Q: What chemical problem does this site pose for a nanobody?

A: The target is a TlpA family protein disulfide reductase from Gemmatimonadota, possibly just one domain of it. The site mixes charged, polar and greasy side chains across loops and a helix, so a binder must cover the greasy ones without stranding charges away from water. All structures and outcomes here are computed, and none has been measured.

Q: The target sequence is: MTGRRFALAVVLWSAVACARSDAPPTEVAVGKPIPPYAATTLEGKAASIADQKGKVVLLNVWATWCAPCREEIPYLQSLYDQHAANGLEVIGVSVDASGSEATIRDFRTDFGMRYPIWLDPDERVQTLYMALGVPASYLIDREGVLRWKHLGTVRATDTSFTKALGEALGAPLN

The starting nanobody is: DVQLQASGGGSVQAGGSLRLSCVASQNISDFLSIGWYRQVPGSQRERVALIIRGLTAIAGSVEGRFTISRDNAKNSIYLQMNNLKPEDSAVYYCRAFGVDVYWGQGTQVTVSS

With each chain numbered sequentially, rather than by an antibody scheme, how do they meet?

A: The binder's CDR1 and CDR2 lie against target T127 and M130, and CDR3 covers target D122 through L128. Framework residues Y37, Q44 and R47 also make contact. This design is the initial running best.

Q: Binder R53 rests on target P25 and M130 and hydrogen-bonds to the T26 backbone, while binder I58 has no steady contact. Will R53Y+I58V let the binder engage the target more strongly?

A: No, less strongly, by prediction. No reliable pose emerges. Tyrosine may be a poor substitute for arginine's flexible reach, but the edits cannot be separated.

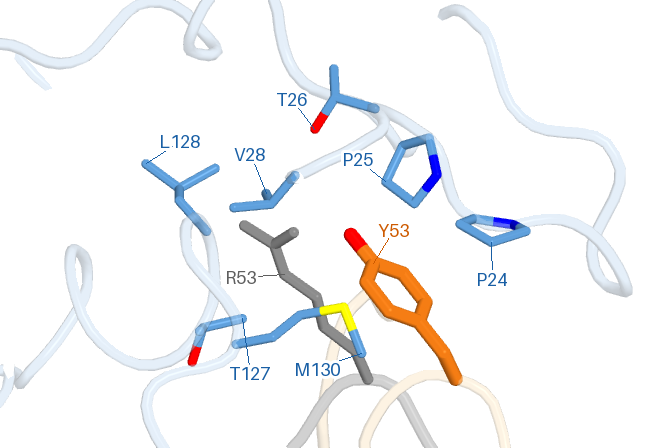
R53Y near target P25, T26 and M130, with the old side chain gray, the new one orange and the target's residues blue. Here and below, any dashes link polar atoms that lie close in one sampled model; the discussion ignores those that don't recur across predictions.

Q: Binder S33 hydrogen-bonds to target T127, and binder V101 leans on target D122 and R124. Does S33A+V101I bring about stronger binding than that of the running best?

A: No, predicted binding weakens, and the binder's placement becomes uncertain. Alanine lacks the hydroxyl that bonded to T127, a plausible cost.

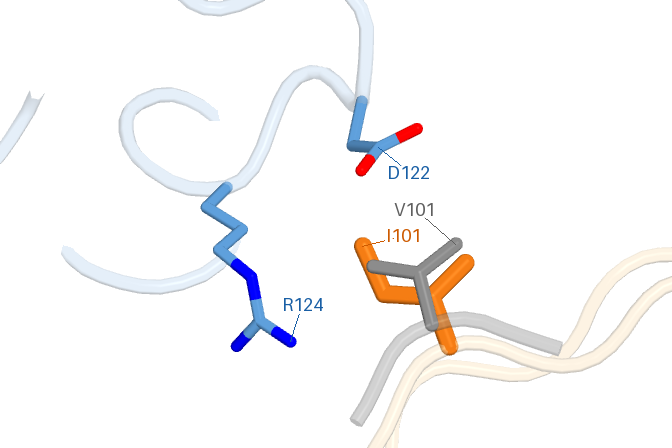
V101I beside target D122 and R124.

Q: Binder I52 touches target T127, and binder F97 covers target R124, T127 and L128. True or false: relative to the running best, I52P+F97K would favor binding.

A: False; it is predicted to disfavor binding, with no dependable pose. Lysine would bring a positive charge near R124, and proline could distort CDR2.

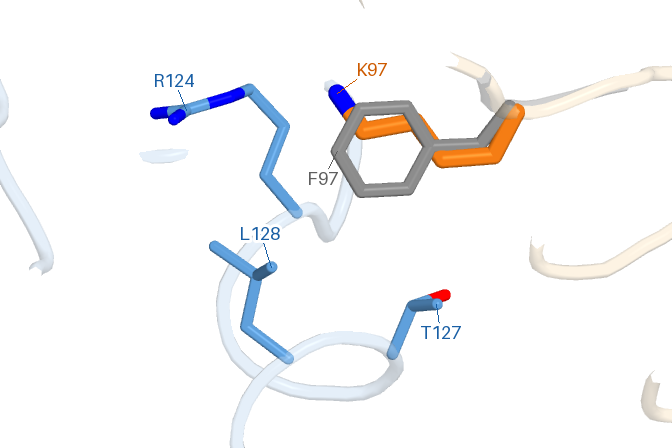
F97K laid onto the earlier design's pose, with target R124, T127 and L128.

Q: Again, binder S33 bonds to target T127, and binder V101 meets target D122 and R124. Will S33G+V101I strengthen engagement?

A: No, the modelled engagement is weaker and the pose unsettled. Glycine, like alanine, offers T127 no side-chain hydrogen bond, though both designs also share V101I.

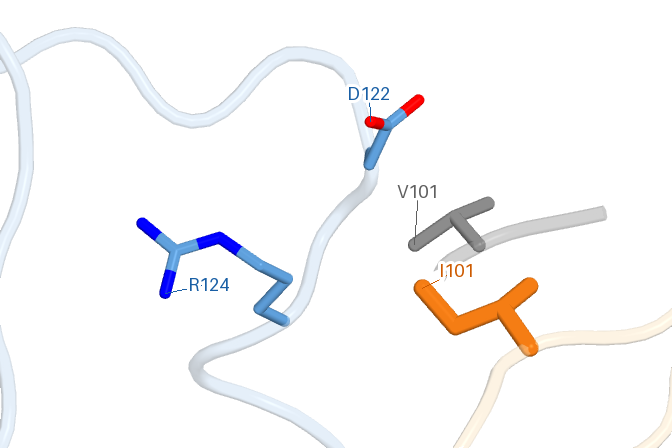
V101I with target D122 and R124.

Q: Binder L32 grazes target T127 and L128, and binder F97 lies against both and target R124. Does L32G+F97I bring about stronger binding?

A: No, computed binding weakens, and no clear docking arrangement appears. Both edits remove nonpolar surface, and glycine may also loosen CDR1.

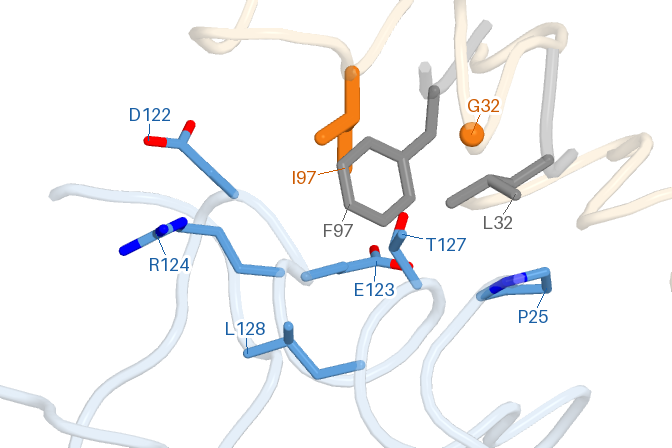
F97I and L32G near target R124, T127 and L128.

Q: Binder R53 contacts target P25, T26 and M130, and binder L55 also sits on M130. True or false: R53S+L55F would favor binding.

A: False; the prediction is weaker binding, without a trustworthy pose. Serine probably cannot span arginine's contacts, and phenylalanine may crowd M130.

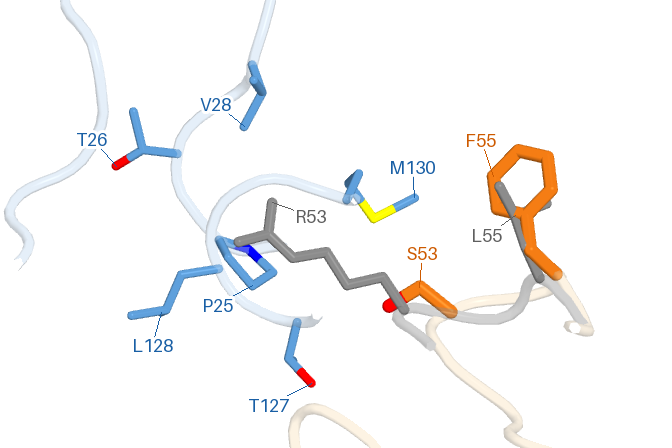
R53S and L55F laid onto the earlier design's pose, near target P25, T26 and M130.

Q: Binder L32 brushes target T127 and L128, and binder S33 bonds to T127. Will L32I+S33T make the binder engage more strongly?

A: No, it is expected to engage less strongly, and its position is unresolved. Threonine keeps a hydroxyl, so that alone is not enough. Two neighboring beta-branched residues may strain the loop.

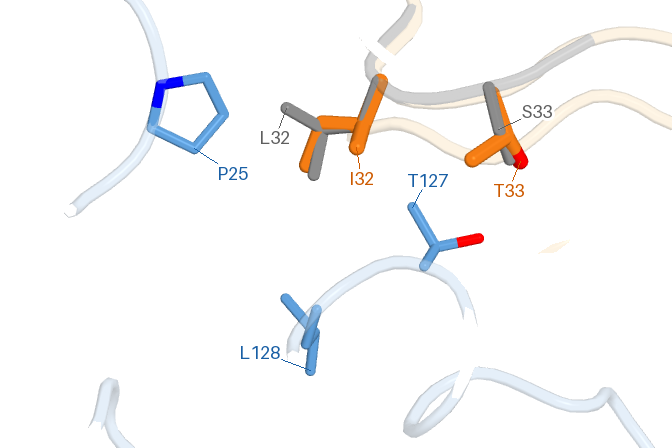
S33T and L32I laid onto the earlier design's pose, near target T127 and L128.

Q: Binder F97 covers target R124, T127 and L128, and binder V101 touches target D122 and R124. Does F97Y+V101I bring about stronger binding?

A: Yes, stronger binding is predicted, and this becomes the running best. Y97 lies on R124 and T127, and I101 on D122. No new contact explains the gain, though tyrosine's hydroxyl may suit these polar surroundings. V101I is evidently tolerable here, which points suspicion at S33A and S33G earlier.

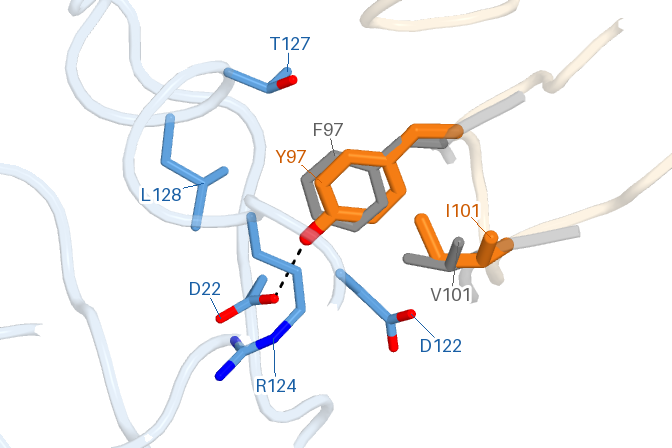
F97Y and V101I near target D122, R124 and T127.

Q: Binder I52 rests on target T127, and binder I101 on target D122. True or false: I52E+I101M would favor binding.

A: False; it would strongly disfavor binding in the prediction, which finds no convincing pose. Glutamate may put an unpaired charge beside a largely nonpolar patch, though I101M could contribute.

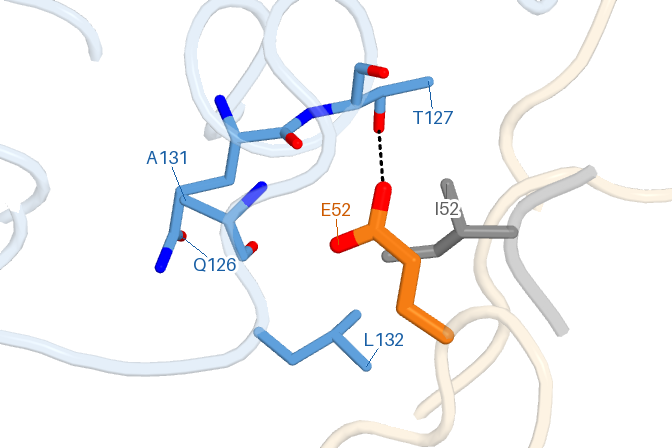
I52E near target Q126, T127, A131 and L132.

Q: Binder I28 has no steady contact, and binder Y97 lies on target R124 and T127. Will I28V+Y97M strengthen engagement?

A: No, predicted engagement is about as strong, so the running best stays. V28 remains off the interface, while M97 touches R124, T127 and L128. An aromatic ring seems dispensable at 97.

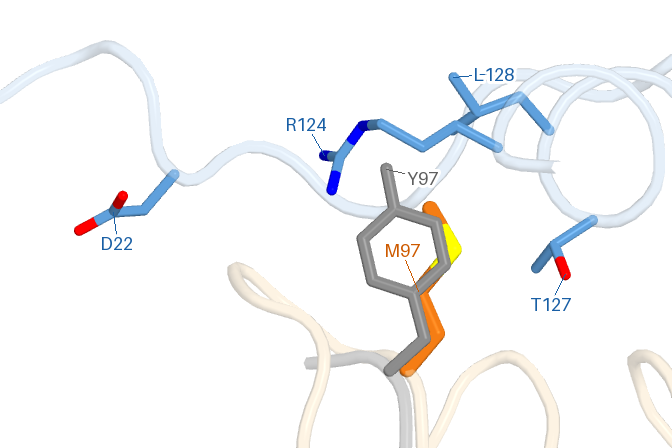
Y97M near target R124, T127 and L128.

Q: Binder R53 leans on target P25 and M130, and binder R95 hydrogen-bonds to the target's D122 backbone. Does R53I+R95G bring about stronger binding?

A: No, modelled binding weakens sharply, leaving no credible pose. Glycine cannot supply R95's hydrogen bond, and isoleucine lacks R53's reach. Either loss could matter.

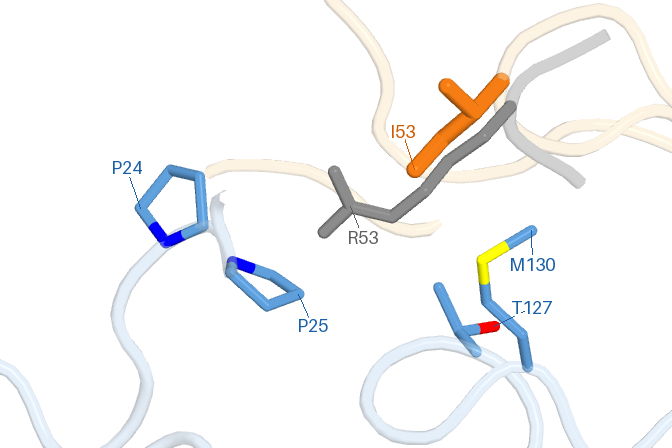
R53I laid onto the earlier design's pose, near target P25 and M130.

Q: Binder A57 sits against target L132, and binder G98 has no steady contact. True or false: A57G+G98A would favor binding.

A: True, as computed, and both edits are carried forward. G57 only skims L132, and A98 has no steady contact. Elsewhere, binder R47 gains a salt bridge with target E123 and a hydrogen bond to Q126. The benefit may be indirect, through a shift in how the binder sits.

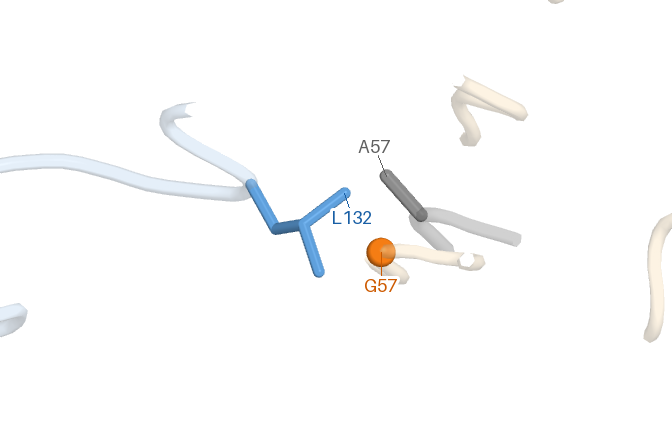
A57G beside target L132.

Q: Binder L55 touches target M130 and L132, and binder Y97 touches target R124 and T127. Will L55Q+Y97E let the binder engage more strongly?

A: Yes, more strongly by prediction, making this the running best. Q55 keeps both contacts, while E97 forms a salt bridge with R124 and a hydrogen bond to T127. Binder V99's backbone now bonds to R124 and I101 rests against it, though S33 loses its packing on T127. Charge pairing is a likely reason, consistent with the earlier lysine design, but Q55's share is unknown.

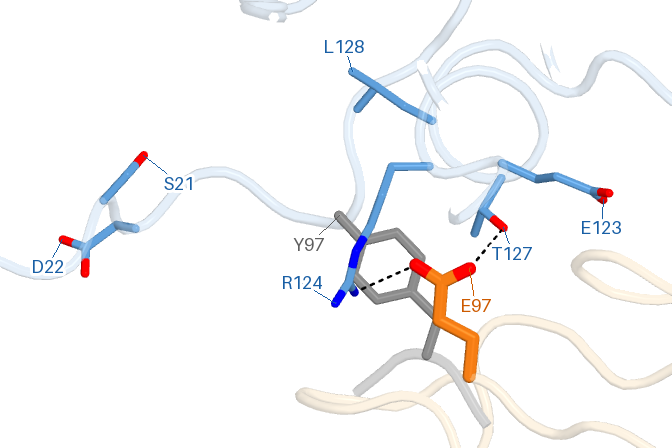
Y97E near target R124, T127 and L128.

Q: Binder S33 still hydrogen-bonds to target T127, and binder I34 has no steady contact. Does S33R+I34L bring about stronger binding?

A: Yes, predicted binding strengthens, and both edits stay. R33 bonds to and lies against T127, forms a salt bridge with target E123 and bonds to its backbone. L34 makes no steady contact. Binder A98's backbone gains a bond to target R124, while binder Q44 loses packing on target W65. Arginine probably helps by reaching an acid that alanine, glycine and threonine cannot pair with, although L34 could contribute indirectly.

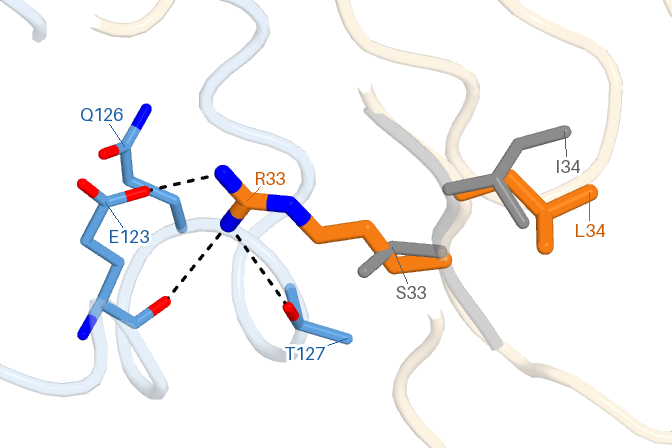
S33R and I34L near target E123, Q126 and T127.

Q: Binder G57 is in faint contact with target L132, and binder V99's backbone bonds to target R124. True or false: G57P+V99P would favor binding.

A: False; predicted binding is much weaker, and no pose can be trusted. Proline restricts the backbone, and either loop may be unable to keep its shape.

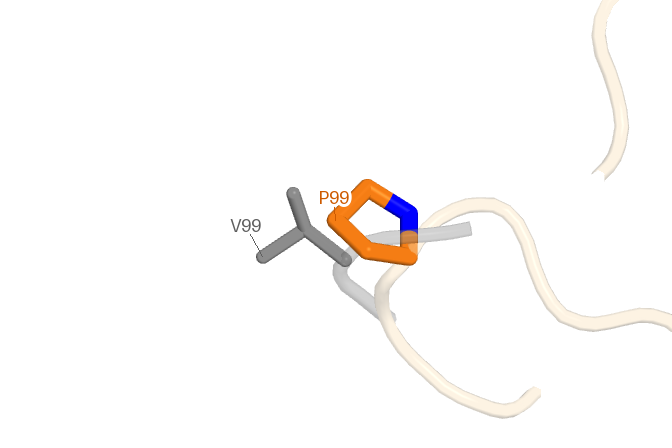
V99P, with no target residue close enough to be drawn.

Q: Binder I52 now lies on target M130 and L132, and binder V99 has its backbone bond to target R124. Will I52L+V99P strengthen engagement?

A: No, computed engagement is weaker. L52 adds contact with T127, and P99 keeps the bond to R124, but binder A98 loses its own. Binder Q44 trades packing on target A97 for packing on W65 and a bond to T64. Proline may disturb CDR3. Since a pose survives here, G57P probably contributed to the previous, larger drop.

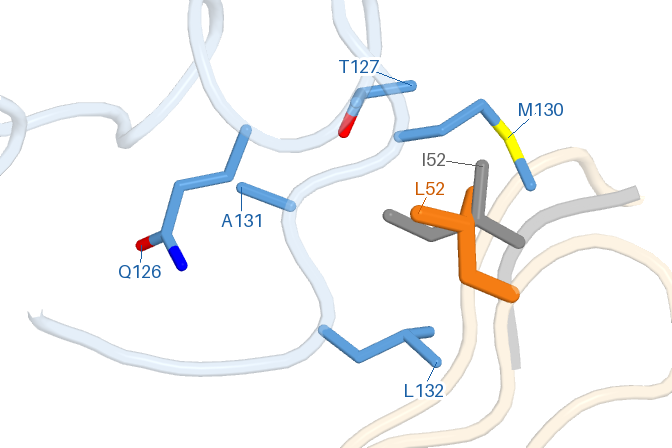
I52L near target T127, M130 and L132.

Q: Which design is best overall?

A: The one combining S33R+I34L+L55Q+A57G+Y97E+G98A+V101I, where position 97 began as phenylalanine. It is predicted to bind far better than the start, with a confidently modelled interface.

Its sequence is: DVQLQASGGGSVQAGGSLRLSCVASQNISDFLRLGWYRQVPGSQRERVALIIRGQTGIAGSVEGRFTISRDNAKNSIYLQMNNLKPEDSAVYYCRAEAVDIYWGQGTQVTVSS

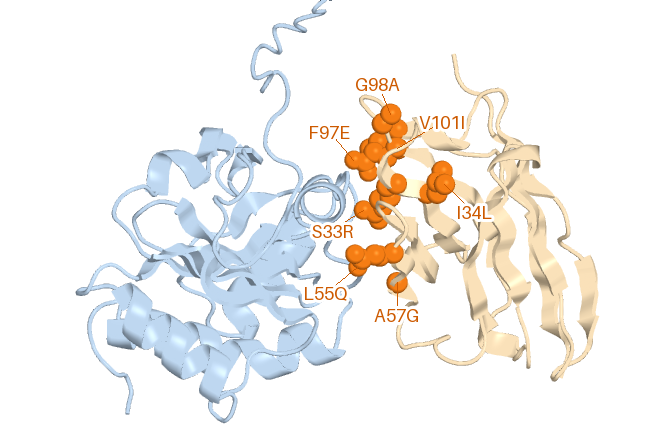
The whole final complex, with the target pale blue, the binder pale orange and side chains that differ from the start as orange spheres.

Q: What does this target want from a binder?

A: The predictions favor matched charges around target E123, R124 and T127. Binder R33 and R47 pair with E123, which Y37 also hydrogen-bonds. Binder E97 pairs with R124, backed by backbone bonds from 98 and 99, and both R33 and E97 bond to T127.

Around that center, they favor covering target M130 and L132 with nonpolar L50 and I52 and the long side chains of R53 and Q55. Binder R95 bonds to the target's D122 backbone, I101 covers D122 and R124, and Q44 bonds to target W65, D96 and A97.

They disfavor designs with proline at binder 52, 57 or 99, glutamate at 52, lysine at 97, alanine, glycine or threonine at 33, or replacements for R53 or R95. Every edit came paired with another, so these preferences for individual positions remain inferences.